The target was ATP synthase subunit delta from Lachnospiraceae: MVIKMQQTAVHNNAVVLSELPVERSEVSGVLKTIESEPLLMEFLMSPVIFYRKKEAVEKKISKAAGLSKTMTGFLLVMIRNHNERIIPDILREYLRLEDEKAGILKAELFYTDEGNLEADKKKAKASLEKLFPDAKFDFAVHQDKNLIGGYLVRCKNFEIDRSYKGQLRQLQNKLYGR

The starting antibody Fv, numbered sequentially along each chain: VH: QVQLVQSGAEVKKPGSSVKVSCKASGGTLLLRPVSWVRQAPGQGLEWMGWILPVLEKTNYAQKFQGRVIITADESSNTAYMELNSLKSEDTAVYYCAKKRDPDLNDDSDEYYSGLDIWGQGTMVTVSS VL: DIVLTQTPLSLPVSLGDQASISCRSSQSLVDSKGNTELHWYLQKPGQSPKLLIYKVSNRFSGVPDRFSGSGSGTDFTLKISRVEAEDLGVYFCSQDLGGKTITFGAGTKLELK

Structure prediction before any mutation:
């Protein structure tokens, strides 16, 4: 799957959210709630469920998650405007924007062997510190056995590929001009 | 920290129904599925179904479809399992179980995996 | 329906023995995100089941490191490097692929010879 370009609607709504009196923690909390139970988004995205029912469910989710009135209102407006599909992307973009304001960079580490995870993380951090010397890093770690061995780290628009899959691809490209 | 406490043991006659309760404390049942799992004496574990209370959405194992009704009461933070048309082979310990709620301060996926919170079990005996 | 086949059904051991329990799935347990949704539970006599290993190889909180899980796709193994008295009971593998249904293996009773 091609990495999707950040949509203008996602970014614009995340900026709106960043200008509202909401706490980063409540935005992070509702995103984690939605991501932990995929059935919730499956319900909200269903074309056969009336929006009044979707709004009623969202109010229950918001209450159970302890969301502010403002945060709840934002989510209800998204549902009313048929934007429920992009809600998770909006919340992720908001968190990214808030972390940039705080000088915290999100880094994704893809590793192959859990036994090497701490060593790979240390190496990835050192490499990122060369690129972003004054930044703090918030690592999200993912296992990806398709890399065959080694690791891959992504941060902002940089990718550092230390995987065996990447080394094989580079060799293949040199041999065949691809 | 969520605890699940079930209703007490029951003795039932064949053809009747039983309704077992599962009350949560230390957290809400609302946002994650609550499963019911039974175990006949000396036998293995058998999943019966779950409810996701916020959606009022249920999913039942095919073996129990038509005989089991799983419900939840949001105000009492309690899930219920009702099994109808009881037979002697329905004699079992009935458990409620769920996955732990996500920790908002932890990005680990460990809280999204496996049934890590179990009730104490409710013995239901079906005999004439 | 996804069927999980455990072997052996009974595993007599002496304390200090190494133990190995197999679980085979009728279909792959890898989800669209690359997670393998195979879990192990231990049920001690008179107790509710307790989560032991989640997603093939991850020890749940408080589980000793003598327990290890491995496998991929359809074939999975739980190993106990040195069996202790507290490890006796019935071990179940379980799947919850896609969050729709849950299946358990028939169980493996770990018991003293």
């Amino acid at each position: 799957m091609v990495i999707k370009m950040q949509q203008t609607a996602v970014h614009n709504n995340a900026v709106v959210l960043s200008e509202l009196p909401v706490e980063r923690s409540e935005v992070s909390g509702v995103l984690k709630t939605i991501e932990s139970e995929p059935l919730l988004m499956e319900f909200l995205m269903s074309p056969v469920i009336f929006y009044r029912k979707k709004e009623a469910v969202e109010k229950k989710i918001s209450k159970a998650a302890g969301l502010s009135k403002t945060m709840t209102g934002f989510l209800l407006v998204m549902i009313r405007n048929h934007n429920e599909r992009i809600i998770p992307d909006i919340l992720r973009e908001y968190l990214r924007l808030e972390d940039e304001k705080a000088g915290i960079l999100k880094a994704e580490l893809f590793y192959t062997d859990e036994g090497n995870l701490e060593a790979d993380k240390k190496k990835a951090k050192a490499s990122l510190e060369k690129l972003f010397p004054d930044a703090k890093f918030d690592f999200a770690v993912h296992q990806d056995k398709n890399l065959i061995g080694g690791y891959l780290v992504r941060c902002k628009n940089f990718e550092i590929d230390r995987s065996y899959k990447g080394q094989l691809r580079q060799l293949q490209n040199k041999l065949y001009g691809r | 920290q969520v605890q699940l406490v079930q209703s007490g043991a029951e003795v039932k006659k064949p053809g009747s129904s039983v309704k077992v309760s599962c009350k949560a404390s230390g957290g809400t049942l609302l946002l994650r599925p609550v499963s019911w799992v039974r175990q006949a004496p000396g036998q293995g574990l058998e999943w019966m179904g779950w409810i996701l209370p916020v959606l009022e959405k249920t999913n039942y194992a095919q073996k129990f479809q038509g005989r089991v009704i799983i419900t939840a009461d949001e105000s009492s933070n309690t899930a219920y399992m009702e099994l109808n048309s009881l037979k002697s082979e329905d004699t079992a310990v009935y458990y409620c179980a769920k996955k732990r709620d996500p920790d908002l301060n932890d990005d680990s996926d460990e809280y999204y995996s496996g049934l890590d919170i179990w009730g104490q079990g409710t013995m239901v005996t079906v005999s004439s | 329906d996804i069927v999980l086949t455990q072997t052996p059904l009974s595993l007599p051991v002496s304390l200090g023995d190494q133990a190995s329990i197999s679980c085979r799935s009728s279909q792959s347990l890898v989800d669209s995100k690359g997670n393998t949704e195979l879990h192990w539970y231990l049920q001690k006599p008179g107790q509710s089941p307790k989560l032991l290993i989640y997603k093939v190889s991850n020890r749940f909180s408080g589980v000793p490191d003598r327990f290890s899980g491995s496998g991929s796709g359809t074939d999975f193994t739980l190993k106990i490097s040195r069996v202790e008295a507290e490890d006796l009971g019935v071990y179940f593998c379980s799947q919850d692929l896609g969050g729709k249904t849950i299946t358990f293996g028939a169980g493996t009773k770990l018991e003293l010879k």

All structures and binding effects here were computed, not measured.

## Design 1

VH Val54Ile+Leu55Glu was predicted to bind far worse than the starting reference. In CDR-H2, Val54 had touched target Lys60, while Leu55 lay against target Leu39, Leu40, Phe43 and Val57. The variant could not be placed reliably, but putting a charge on that hydrophobic patch was a likely problem.

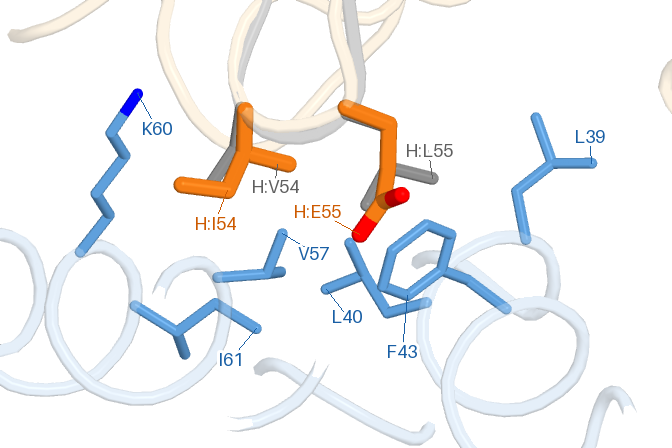
VH Val54Ile+Leu55Glu overlaid on the earlier pose near target Leu39, Phe43 and Lys60, with old side chains gray, new ones orange and target residues blue. The close-ups each come from a single predicted structure, whose polar contacts are dashed; a bond that most other predictions lack is treated as absent in the text.

## Design 2

With VH Leu104Gln+Asp107Glu in CDR-H3, predicted affinity increased. Leu104 had rested on target Gly29 and Lys32, whereas glutamine only grazed them and Ser25. Glu107, like the aspartate, sat near the like-charged target Asp138. These contacts did not explain the gain. This became the reference.

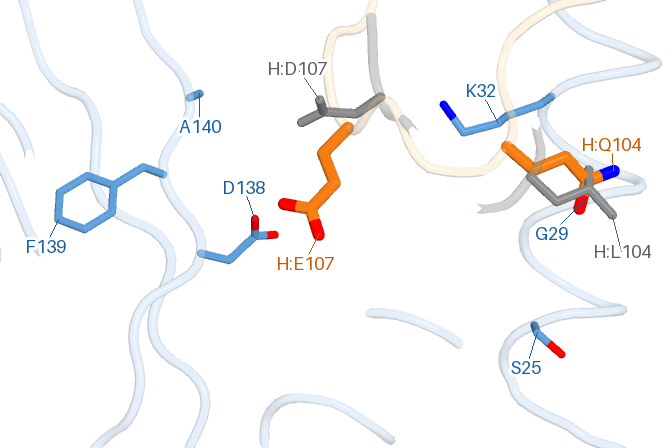
VH Leu104Gln+Asp107Glu with target Gly29, Lys32 and Asp138.

## Design 3

VH Arg32His+Tyr111Asn with VL Glu37Asn left predicted affinity about level. In CDR-H1, His32 traded arginine's salt bridge to target Glu37 for packing on Ser36. Asn111 gave up tyrosine's hydrogen bond to target Glu35 and its packing there, and VL position 37 had no lasting contact either way. The losses were apparently tolerable or offset, and the reference stayed.

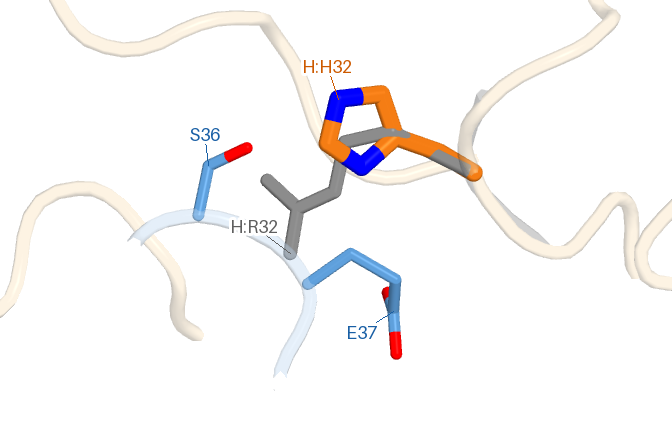
VH Arg32His beside target Ser36 and Glu37.

## Design 4

VH Leu30Thr+Pro102Arg was predicted to bind worse and was dropped. Position 30 in CDR-H1 shifted from target Lys60 to Ala64. Pro102 had lain against target Lys32 and Ser36, and arginine now brought a positive charge beside that lysine, suggesting repulsion.

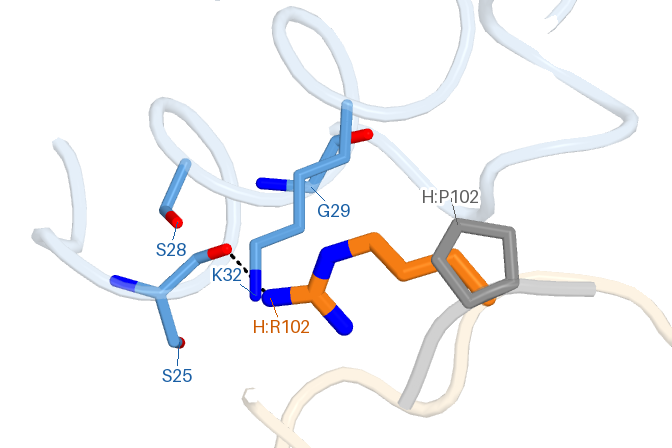
VH Pro102Arg near target Gly29 and Lys32, with the old binder overlaid on the new pose.

## Design 5

For VH Leu52Pro with VL Gly99Lys, predicted affinity decreased sharply, and neither change was kept. Leu52 had contacted target Leu39, which Gly99 in CDR-L3 just brushed. No dependable pose emerged. Proline may have distorted CDR-H2, or lysine may have crowded the hydrophobic contact.

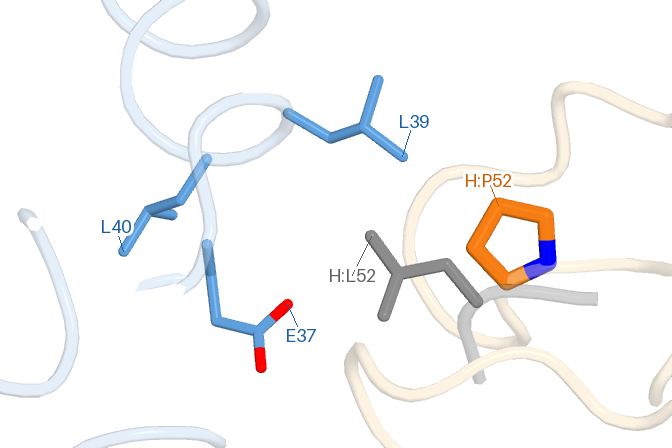
VH Leu52Pro with target Glu37, Leu39 and Leu40.

## Design 6

VH Leu52Phe with VL Lys100Arg was predicted to bind better. Phe52 reached beyond target Leu39 to Glu37 and Leu40, plausibly covering the patch more fully, while Arg100 preserved the salt bridge to target Glu42. VH Lys57 also paired with Glu42, and VH Val54 gained target Ile61. Both changes entered the reference.

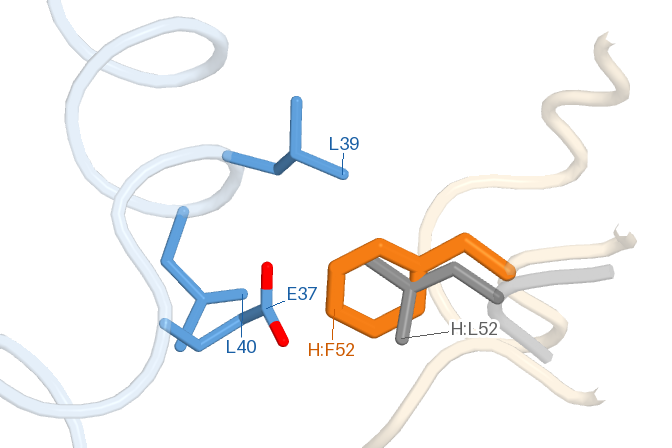
VH Leu52Phe with target Glu37, Leu39 and Leu40.

## Design 7

VH Gln104Phe+Tyr111Asn with VL Gly98Asn made little difference to predicted affinity. Phe104 extended from target Gly29 onto Val30, Ala65 and Leu67, with a backbone hydrogen bond to Ser25. Asn111 exchanged target Glu35 and Ser36 for Lys32, and Asn98 skimmed target Pro38 and Leu39. Gains and losses may have cancelled, and the reference stood.

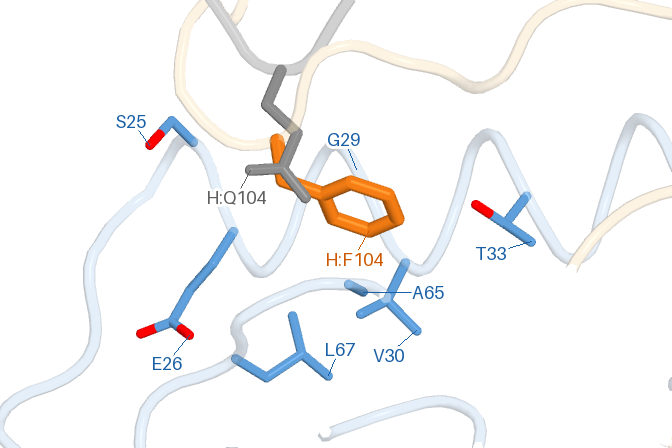
VH Gln104Phe near target Val30, Ala65 and Leu67, with the old binder overlaid on the new pose.

## Design 8

Predicted affinity decreased with VH Pro33Lys+Phe52Leu+Glu56Asp, which was set aside. Lys33 formed a salt bridge to target Glu37, but VH Arg32 lost its own, so one pairing merely replaced another. Leu52 no longer reached target Leu40, and Asp56 lost a faint contact with target Lys60. The result fitted a preference for phenylalanine at 52 without isolating it.

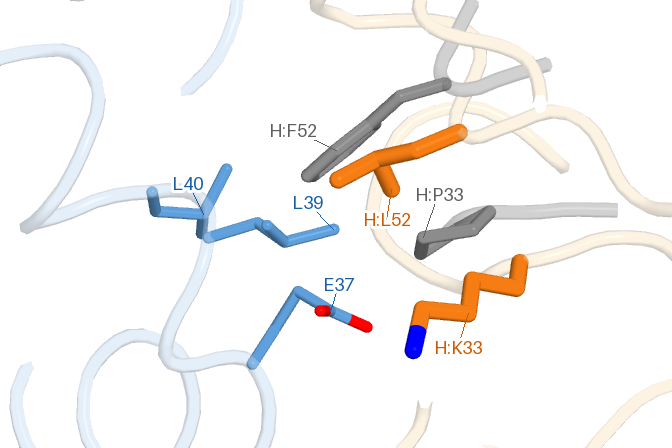
VH Pro33Lys+Phe52Leu with target Glu37, Leu39 and Leu40.

## Design 9

VH Arg32His+Gln104Phe+Ser113Glu was predicted to bind better and became the reference. His32 hydrogen-bonded to target Glu37 in place of arginine's salt bridge, and Glu113 reached target Ser36, where serine had made no stable contact. Phe104 again covered target Gly29, Val30, Ala65 and Leu67, its backbone bonding to Ser25 and Glu26. That nonpolar surface probably suited a ring, although His32 and Phe104 had each appeared in neutral designs, both containing Tyr111Asn, so credit remained with the combination.

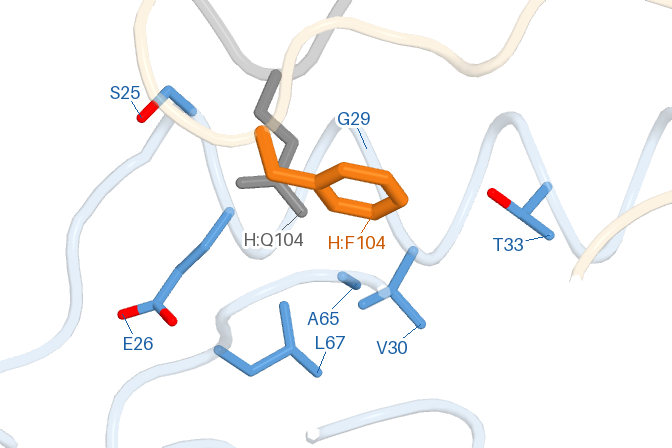
VH Gln104Phe near target Ser25, Val30 and Leu67, with the old binder overlaid on the new pose.

## Design 10

VH Leu55Tyr+Asp109Ala+Glu113Asp brought a large decrease in predicted affinity and was discarded. Tyr55 touched target Phe43 and Val57 but lost leucine's packing on Leu39 and Leu40, perhaps being too bulky to sit there. The shorter Asp113 scarcely reached target Ser36, and Ala109 added only a glancing contact with target Lys32.

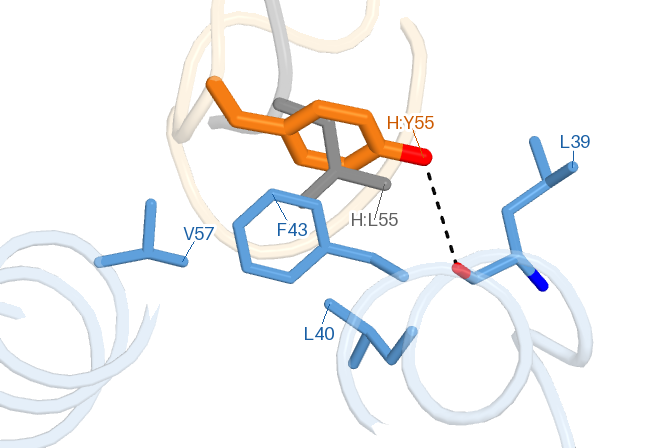
VH Leu55Tyr with target Leu39, Leu40, Phe43 and Val57.

## Design 11

VH Asn105Phe+Glu107Asp was predicted to bind about as well as the reference, which was retained. Position 105 went from brushing target Ser25 to resting on Gly66. By now Glu107 formed a salt bridge with target Arg24 and a hydrogen bond with Ser28. Aspartate kept the former and lost the latter, suggesting that charge mattered more than reach.

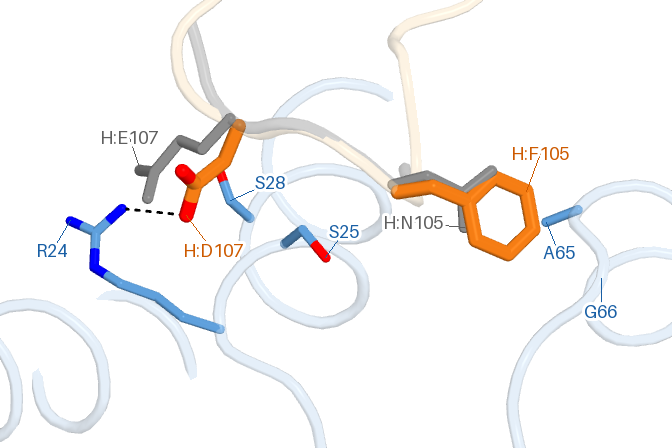
VH Asn105Phe+Glu107Asp with target Arg24, Ser28 and Gly66.

## Design 12

With VH Phe104Ala+Asp109Pro, the antibody was predicted to bind worse, and the reference held. Alanine lost the ring's packing on target Val30, Ala65 and Leu67, along with the backbone hydrogen bonds, and VH Glu107 parted from target Arg24. Position 109 had no persistent contact before or after, though proline could have reshaped the loop.

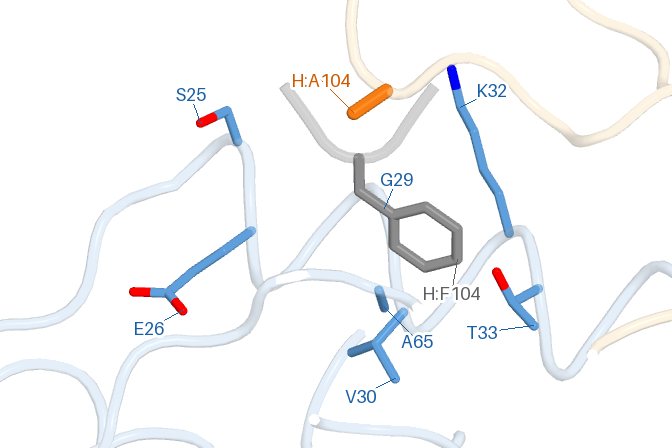
VH Phe104Ala near target Glu26, Val30 and Ala65.

## Design 13

Predicted affinity was essentially unchanged by VH Pro102Val+Glu107Asp+Tyr111Ile, so the reference remained. Valine, compact and uncharged like proline, kept the packing on target Gly29 and Lys32. Asp107 formed salt bridges with both target Arg24 and Lys32, possibly compensating for Ile111 losing tyrosine's contacts with Lys32 and Ser36.

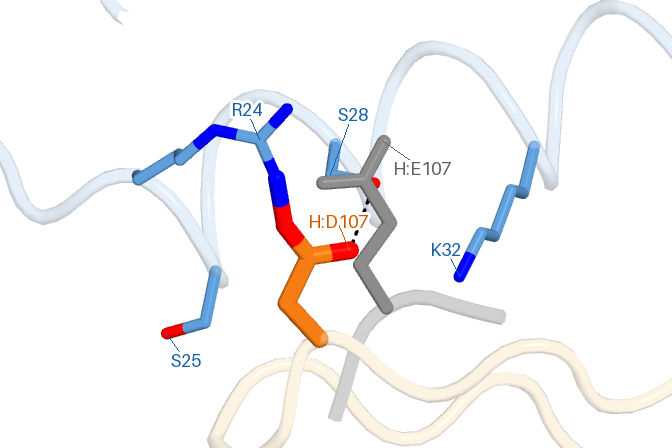
VH Glu107Asp with target Arg24, Ser28 and Lys32.

## Design 14

VH Leu55Tyr+Glu107Asp was predicted to bind worse and was not adopted. Tyr55 hydrogen-bonded to the backbone of target Leu39 and touched Phe43, but again surrendered packing on Leu39 and Leu40. Asp107 kept target Arg24 while losing Ser28. Since that change had featured in neutral designs, tyrosine was the likelier cause.

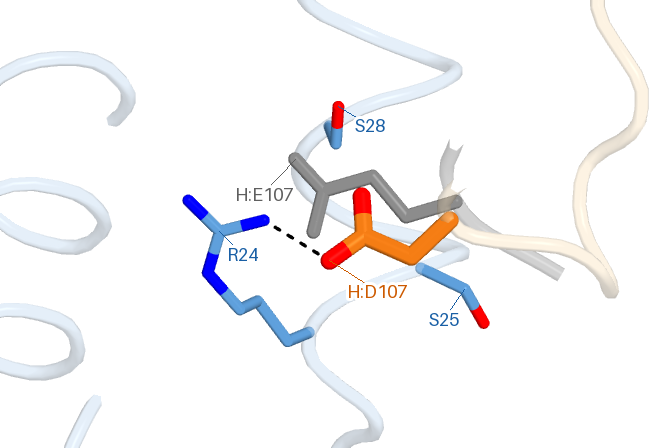
VH Glu107Asp with target Arg24, Ser25 and Ser28.

## What the predictions favored

Design 9 was the best overall, predicted to bind far better than the start. It carried VH Arg32His+Leu52Phe+Leu104Phe+Asp107Glu+Ser113Glu and VL Lys100Arg.

Its sequence: VH: QVQLVQSGAEVKKPGSSVKVSCKASGGTLLLHPVSWVRQAPGQGLEWMGWIFPVLEKTNYAQKFQGRVIITADESSNTAYMELNSLKSEDTAVYYCAKKRDPDFNDESDEYYEGLDIWGQGTMVTVSS VL: DIVLTQTPLSLPVSLGDQASISCRSSQSLVDSKGNTELHWYLQKPGQSPKLLIYKVSNRFSGVPDRFSGSGSGTDFTLKISRVEAEDLGVYFCSQDLGGRTITFGAGTKLELK

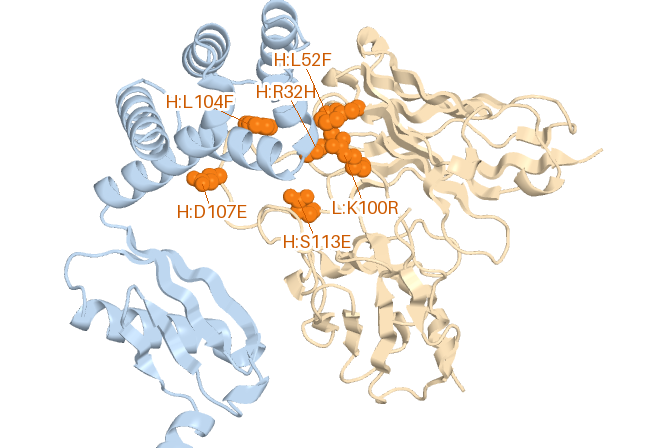
The final complex, with the target pale blue, the binder pale orange and changed side chains as orange spheres.

The predictions favored hydrophobic coverage of two target surfaces. Around Leu39, Leu40 and Phe43, that meant phenylalanine at VH 52 and leucine at VH 55, beside the unchanged VH Trp50. Around Gly29, Val30, Ala65 and Leu67, it meant phenylalanine at VH 104.

Polar partners completed the modelled interface: either acid at VH 107 for target Arg24, a basic residue at VL 100 for target Glu42, histidine or arginine at VH 32 for target Glu37, and glutamate at VH 113 reaching target Ser36. Beside target Lys32, VH 102 suited a compact, uncharged residue.

The changes to avoid, each seen only in combination, were glutamate or tyrosine at VH 55, proline at VH 52, arginine at VH 102 and alanine at VH 104.